The target is a bacterial four helix bundle protein.

Target sequence: MSYNLPSHLSDLPVYQKAMDIIMLSRSISTYINHDLSYLNEDGTEDSDIYFSGDIVQQSTNLAPEIINAERERHSDKKHKHLDSLERLTSKLYSNCRRLERSKSNGKDYLPLLRGEIKTFRKLKRNWMLTL

Starting binder sequence: SEFARLIKKNSNKAQKVLKQGSTIPELKDYINIAKFAIKVGKDQKEDLEEDDPDDPDSQAEIKAVKKYIKFFKAYRKELKRRLKAAKAAQ

A model of the two together, with the target as the first chain:
């Protein structure tokens, strides 16, 4: 192994919040997908199914990018991981806001996810300033 | 606030970098760090303006963040000038 993992990664607030967001995103996505599983009258799927899947994918990738950035503190690859993390966070927030307008009753949980994402953004900014 | 403490610390580190000589690899790294410092500042400013625009403490922090952004933009510009000069001297 060419790298040591940070010995206190589990204590890193930005990482902990990323894990909270994964859990919440999965729960919300499952609920929304169930509500929107019926096809529209014209045979098309509700587009919010795709955005629901996107928030799971985006939230799942937050923690790996944090780990990778921590490992590569002084390399060009570190900056690539930070750029990816910024894109994921921005897309996640945007998709969360879009799903707040969903027909699914699951939309009522999206303000909770949005609050968690905003908290994550604040923790991320403070963490990035320490790098 | 924690953010205010960190931006002051990073501004002080950047001022120290300006007073010393840096290698080409170091200059490239500092330029990337400046890019993220600016992004972080812009994001913080956006959140303060959205969440608490009328709060006096938020207004004071927005003012500090604007100064921080302006400083790091000038810092990045100077580092790019030094990088160009260092490459020309190779």
């Amino acid at each position: 192994m060419s790298y040591n993992l940070p010995s206190h990664l589990s204590d890193l607030p930005v990482y902990q919040k990323a894990m909270d967001i994964i859990m919440l995103s999965r729960s919300i996505s499952t609920y929304i997908n169930h509500d929107l599983s019926y096809l529209n009258e014209d045979g098309t799927e509700d587009s919010d199914i795709y955005f629901s899947g996107d928030i799971v994918q985006q939230s799942t990738n937050l923690a790996p990018e944090i780990i990778n950035a921590e490992r590569e503190r002084h390399s060009d690859k570190k900056h690539k991981h930070l750029d990816s993390l910024e894109r994921l966070t921005s897309k996640l927030y945007s998709n969360c806001r879009r799903l707040e307008r969903s027909k699914s009753n699951g939309k009522d949980y999206l303000p909770l996810l949005r609050g968690e994402i905003k908290t994550f953004r604040k923790l991320k900014r403070n963490w990035m300033l320490t790098l | 606030s924690e953010f205010a403490r960190l931006i002051k610390k990073n501004s002080n580190k950047a001022q120290k970098v300006l007073k010393q000589g840096s290698t080409i690899p170091e200059l490239k790294d500092y330029i990337n760090i400046a890019k993220f410092a600016i992004k972080v500042g812009k994001d913080q400013k956006e959140d303060l303006e959205e969440d608490d625009p009328d709060d006096p403490d938020s207004q004071a922090e927005i003012k500090a963040v604007k100064k921080y952004i302006k400083f790091f933009k000038a810092y990045r510009k100077e580092l790019k000038r030094r990088l160009k000069a260092a490459k020309a001297a190779q």

Every structure and binding outcome here was predicted by computation, and nothing was measured.

The first variant combined p.Phe3Ser and p.Asn10Met in the binder's first helix with p.Ile33Asn in its second, and computed binding fell far below that of the starting design. Originally, Phe3 rested against target Leu129, Asn10 hydrogen-bonded to that leucine's backbone, and Ile33 grazed target His79. The variant could not be placed reliably on the target. Losing both a hydrophobic contact and a hydrogen bond at the same leucine was a plausible cause, though no single mutation could be blamed. The starting design remained the template, the best design so far and the basis for the next variant.

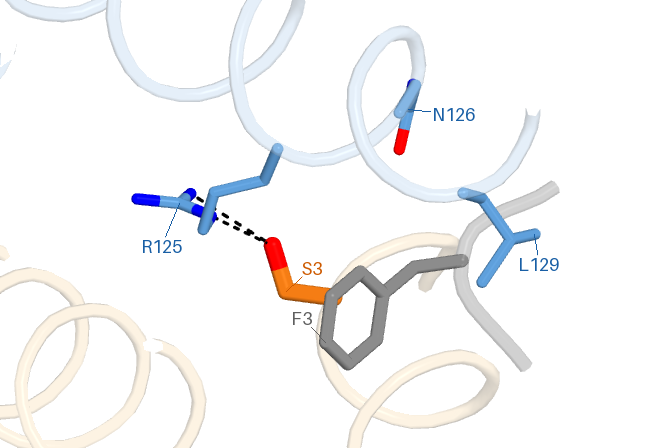
The p.Phe3Ser site is shown with target Arg125, Asn126 and Leu129, with the old side chain in gray, the new one in orange and target residues in blue. Dashes in these pictures mark polar contacts in a single prediction; the description keeps to bonds found in a majority of the models.

In the second helix, p.Asp43Gly was predicted to weaken binding. Asp43 had sat near the similarly negative target Glu86, so removing it might have seemed helpful. However, glycine made only marginal contact with target Arg125, and binder Gln44 stopped packing against that arginine. Glycine also tends to destabilize helices, which may have outweighed any relief from repulsion.

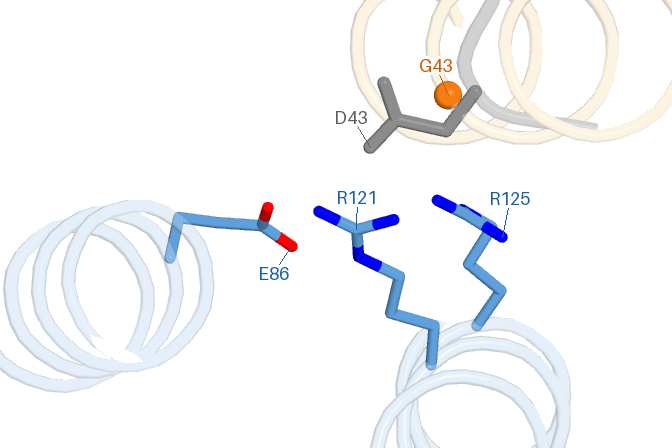
The p.Asp43Gly mutation is shown beside target Glu86, Arg121 and Arg125.

With p.Phe3Tyr, the modelled interaction became much weaker. Phenylalanine had lain against target Leu129, whereas the tyrosine variant had no dependable binding position. The added hydroxyl may have been hard for this template to accommodate, but the contacts did not explain so large an effect.

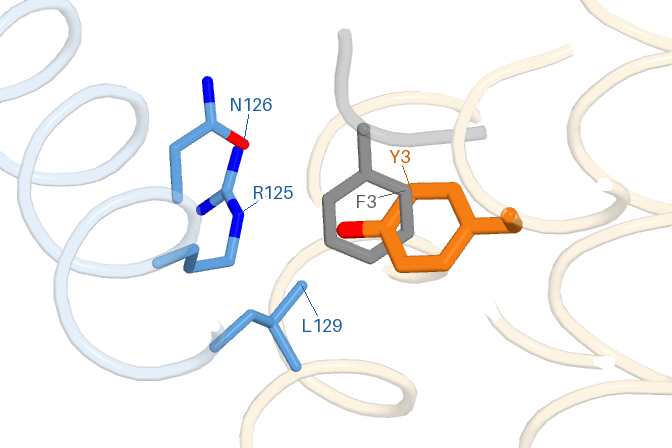
The p.Phe3Tyr variant is laid onto the template's pose near target Arg125, Asn126 and Leu129.

The first-helix mutation p.Ile7Val underperformed badly in silico. Ile7 had only brushed target Leu129, yet shortening it by one carbon left no convincing model of the complex. So light a contact hardly accounted for the loss, and the isoleucine may also have supported the binder's own packing.

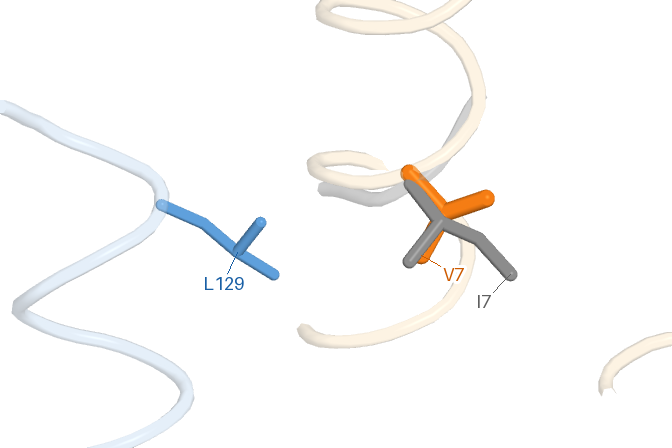
The p.Ile7Val mutation is shown next to target Leu129.

Computed binding went up with p.Ile33Lys. Isoleucine had skimmed target His79, and lysine kept that faint contact while just reaching target Leu131. A flexible, charged side chain may have suited this peripheral site better than a hydrophobic one, although no new salt bridge or hydrogen bond appeared to explain the gain. This variant became the template.

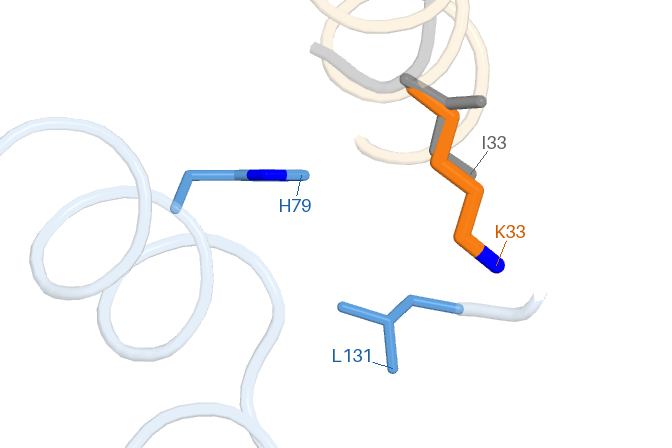
Target His79 and Leu131 are drawn around p.Ile33Lys.

Next, p.Phe36Thr in the second helix made the modelled interaction stronger. The phenylalanine ring had spread across target His79, Leu82, Asp83 and Met128. Threonine retained the methionine contact and formed a hydrogen bond to the histidine. One turn away, binder Asn32 gained hydrogen bonds to target Ser75 and Asp76, plus a backbone hydrogen bond with target His79. The smaller side chain probably let the helix settle against this partly polar surface, trading bulk for better hydrogen bonding. The mutation joined Lys33 in the template.

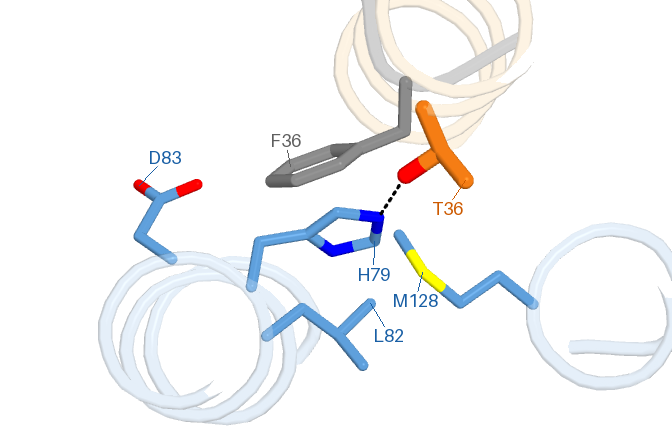
The p.Phe36Thr site is shown with target His79, Leu82, Asp83 and Met128.

Further along that helix, p.Glu46Asp left computed binding essentially unchanged. Glu46 had made glancing contact with target Arg121, and the shorter aspartate had no consistent partner. A salt bridge that the template now made between binder Asp43 and target Lys124 also disappeared, suggesting that neither contact was essential. The mutation was not kept.

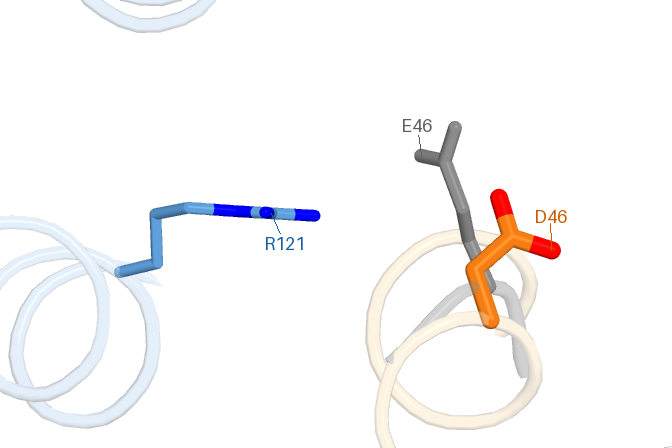
The p.Glu46Asp mutation is shown near target Arg121.

The p.Ala37Val variant performed on a par with the template in silico. Valine turned a faint contact between the second helix and target Leu129 into proper packing, and binder Leu6 picked up target Thr130. Extra contact brought no evident benefit, perhaps because other binder side chains already covered this patch. The template retained alanine.

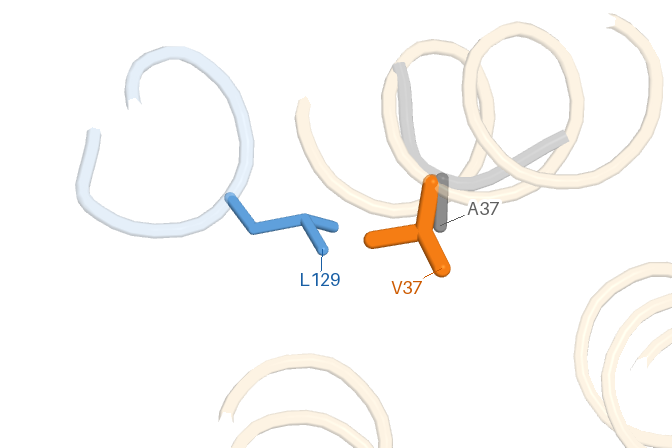
Target Leu129 is drawn beside p.Ala37Val.

Together, the second-helix mutations p.Lys39Thr, p.Asp43Glu and p.Gln44Arg were predicted to strengthen binding. Thr39 lay against target Glu86, as the lysine had. Glu43 remained near that acid and kept the salt bridge to target Lys124, while adding bridges to target Arg121 and Arg125. Arg44 still packed against target Arg125, but exchanged glutamine's hydrogen bond for a close approach of positive charges. A longer acid reaching into a basic patch was an appealing explanation, but this variant could not apportion the credit. All three mutations entered the template.

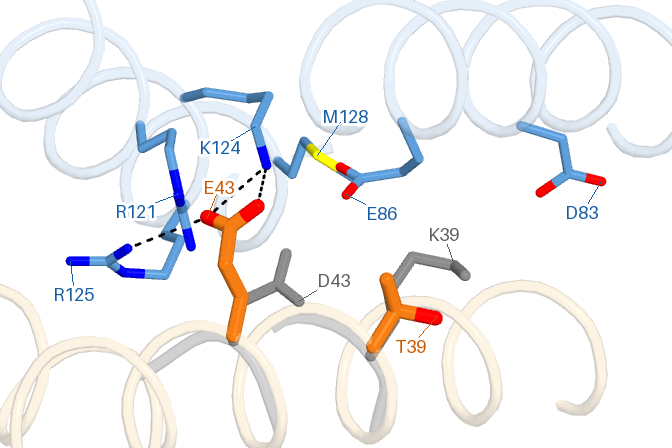
The p.Asp43Glu and p.Lys39Thr mutations are shown with target Asp83, Glu86, Arg121, Lys124, Arg125 and Met128.

Combining p.Glu2Ile, p.Glu43Arg and p.Asp47Gly sent computed binding sharply down. Glu2, at the start of the first helix, had scarcely met target Asn126. In contrast, binder Glu43 and Asp47 had between them formed salt bridges to target Lys118, Arg121, Lys124 and Arg125. No reliable bound arrangement emerged for the variant. Reversing one charge and deleting another opposite this positive patch probably did most of the damage, although the effects were not separated.

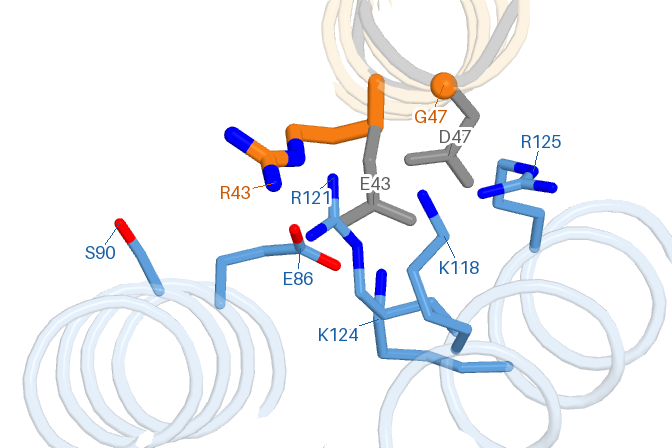
The variant is laid onto the template's pose to show p.Glu43Arg and p.Asp47Gly with target Glu86, Lys118, Arg121, Lys124 and Arg125.

The modelled interaction held steady with p.Phe3Leu. Phe3 in this template touched both target Arg125 and Leu129, and leucine kept only the arginine contact. Binder Ile7 also lost its packing against target Leu129, while binder Glu2 gained contact with target Asn126. An aromatic ring was apparently dispensable here, but the template stayed as it was.

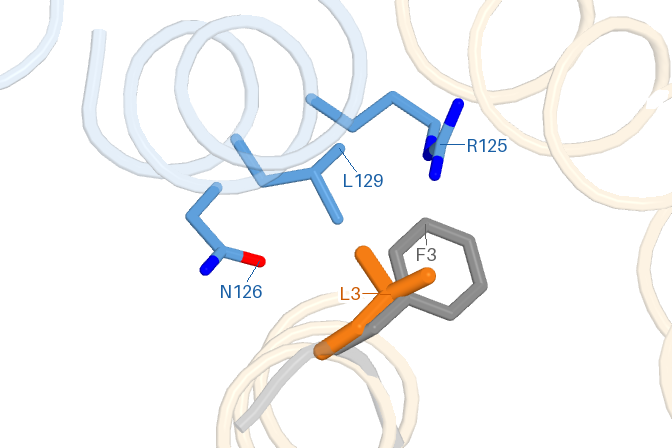
The p.Phe3Leu mutation is shown beside target Arg125, Asn126 and Leu129.

A variant carrying p.Phe3Ile, p.Leu6Met and p.Lys35Leu was predicted to weaken binding greatly. Ile3 made no lasting contact, and Met6 reached only target Leu129, where Leu6 had also covered target Asn126 and Thr130. Binder Ile7 and Asn10 both lost their hold on target Leu129. In the second helix, the uncharged Leu35 could not replace lysine's salt bridge to target Asp83. With losses on both helices, the cause could not be narrowed to one mutation.

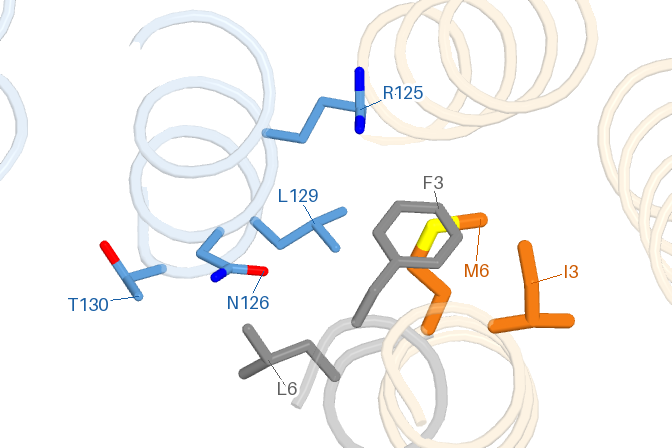
Target Arg125, Asn126, Leu129 and Thr130 are drawn with p.Leu6Met and p.Phe3Ile.

With p.Leu6Tyr, p.Lys33Tyr and p.Glu43Ser, computed binding dropped steeply. Tyr6 retained only target Leu129 among leucine's partners, and Tyr33 lost lysine's light contacts. Ser43 hydrogen-bonded to target Arg125 but, being neutral, could not reproduce the salt bridges. Binder Asn32 and Thr39 gained contacts, while Phe3 parted from target Arg125 and binder Ile7 and Asn10 again let go of target Leu129. A loosened first helix and poorer charge pairing may both have contributed, and the variant was set aside.

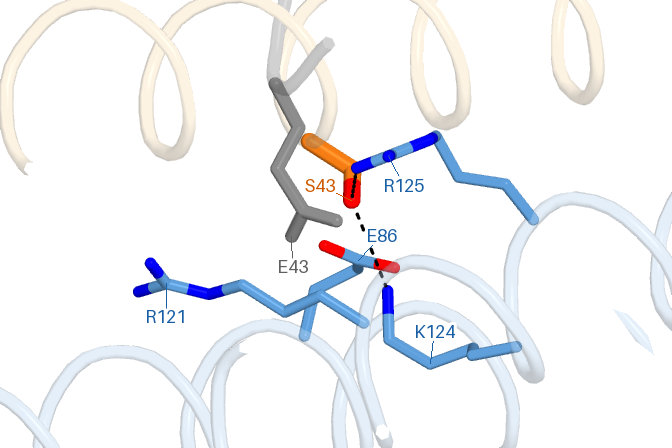
The p.Glu43Ser site is shown with target Glu86, Arg121, Lys124 and Arg125.

Introducing p.Asn32Arg made no appreciable difference in silico. Arginine kept asparagine's hydrogen bond to target Ser75 and lay along target Ser75, Asp76 and His79. The hydrogen bond to the aspartate was lost, as was the one from binder Thr36 to the histidine. Broader packing may have offset those losses. Asn32 stayed in the template.

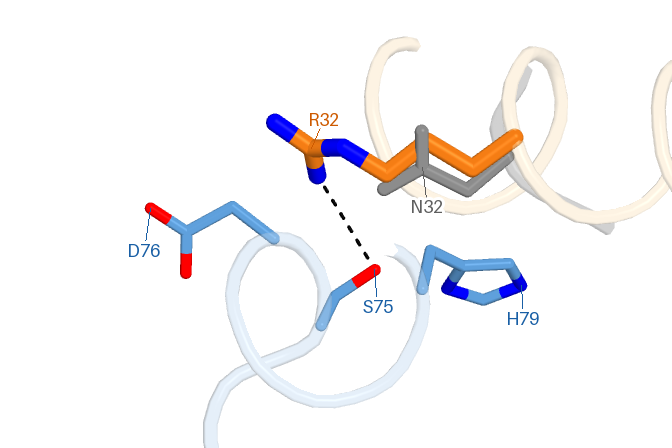
The p.Asn32Arg mutation is shown against target Ser75, Asp76 and His79.

The combination of p.Thr36Val, p.Arg44Asp and p.Glu46Tyr made the modelled interaction far weaker. Valine resembles threonine in shape but lacks its hydroxyl, and it met target Leu82 and Asp83 instead of His79 and Met128. Asp44 replaced arginine's repulsion with salt bridges to target Arg121 and Arg125, though it approached the negative target Glu86. Tyr46 lost glutamate's slight contact with target Arg121.

The whole binder also shifted. Its Ser11, Lys13 and Asp29 found new contacts, but Phe3 left target Arg125 and Leu129, and binder Leu6 left target Asn126. Attractive local charge pairs thus came with a poorer overall prediction, for which no mutation could be singled out. None was carried forward.

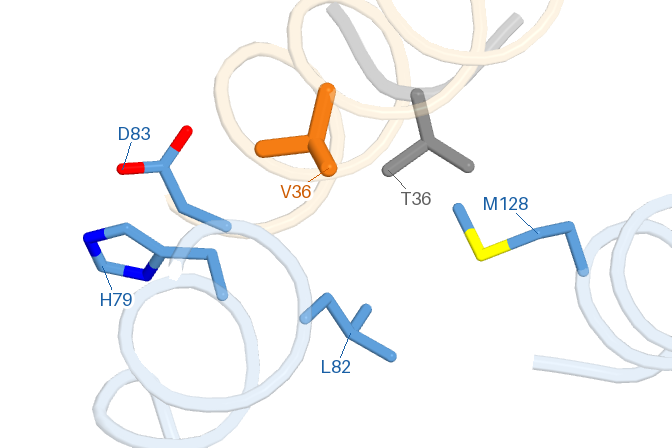
Target His79, Leu82, Asp83 and Met128 are drawn around p.Thr36Val.

Computed binding stayed about level after p.Lys33Asn, so the template was unchanged. Asparagine gave up lysine's faint contacts with target His79 and Leu131 at no clear cost. The earlier gain at this position may therefore have reflected replacing isoleucine with something polar, more than any need for a positive charge.

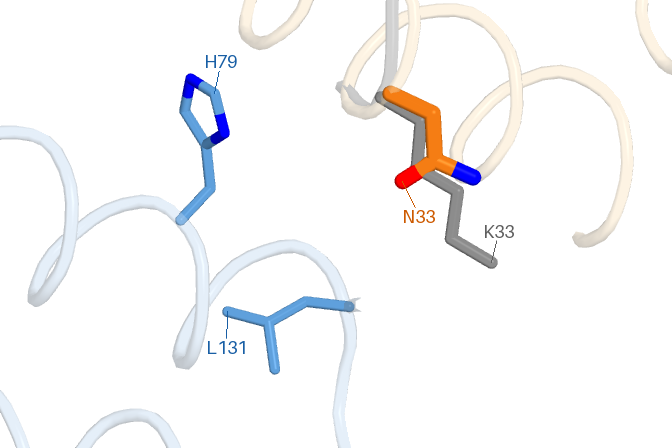
The p.Lys33Asn mutation is shown near target His79 and Leu131.

Applied to the current template, p.Phe3Tyr was predicted to leave binding much the same. Tyrosine kept the packing against target Leu129 but not Arg125, and binder Glu2 gained contact with target Asn126. The same mutation had been very costly in the starting design, so the revised second helix may have made the interface more tolerant. Phe3 was retained.

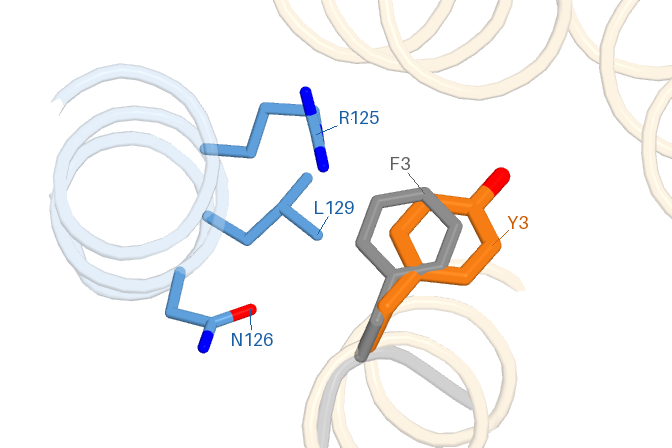
The p.Phe3Tyr site is shown with target Arg125, Asn126 and Leu129.

The reversion p.Glu43Asp roughly matched the template in silico and was not adopted. Aspartate still bridged to target Arg121 and Arg125, though no longer to Lys124. Target Arg121 also exchanged a salt bridge with binder Asp47 for one with binder Glu50, and binder Leu6 lost target Thr130. The binder's acids seemed able to share out the positive partners in different ways. This argued against crediting glutamate's extra length alone for the gain from the triple mutation that introduced it.

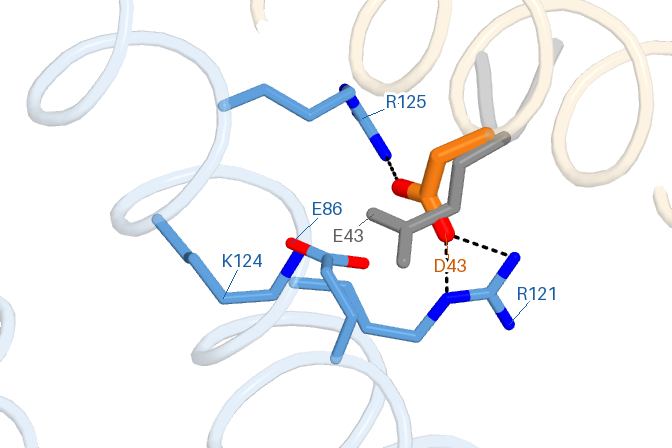
The p.Glu43Asp mutation is shown beside target Glu86, Arg121, Lys124 and Arg125.

The best design in the series carried p.Ile33Lys, p.Phe36Thr, p.Lys39Thr, p.Asp43Glu and p.Gln44Arg. It far outperformed the starting design in silico, and its interface was predicted with confidence.

Final binder sequence: SEFARLIKKNSNKAQKVLKQGSTIPELKDYINKAKTAITVGKERKEDLEEDDPDDPDSQAEIKAVKKYIKFFKAYRKELKRRLKAAKAAQ

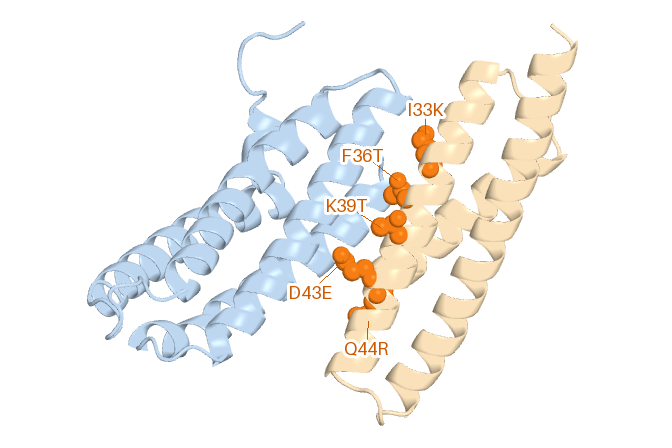
The whole final complex is shown with the target in pale blue, the binder in pale orange and the side chains that differ from the start as orange spheres.

Overall, the predictions favored a binder that surrounded target Leu129 with hydrophobic side chains, supplied here by Phe3, Leu6, Ile7 and Val40, while binder Asn10 hydrogen-bonded to its backbone. Binder position 3 accepted leucine or tyrosine in the best design. Shortening Ile7 was costly in the starting design, and every combination that replaced Leu6 or Asn10 fared poorly.

Around target Ser75, Asp76 and His79, the models preferred polar partners: a small hydrogen-bonding threonine over phenylalanine at binder position 36, asparagine or arginine at 32, and aspartate at 29 as seen in the final complex. Lysine or asparagine served at the peripheral position 33. Nearby, binder Lys35 paired with target Asp83, and binder Thr39 rested against target Glu86.

Opposite target Arg97, Lys118, Arg121, Lys124 and Arg125, the favored surface was acidic, with glutamate or aspartate at binder position 43 backed by Asp47, Glu50 and Asp51. That preference did not clearly extend to position 44, where the best design carried arginine. The predictions argued chiefly against stripping or reversing those acidic charges, putting glycine into the second helix, and gaining new contacts at the expense of the first helix's hold around target Leu129.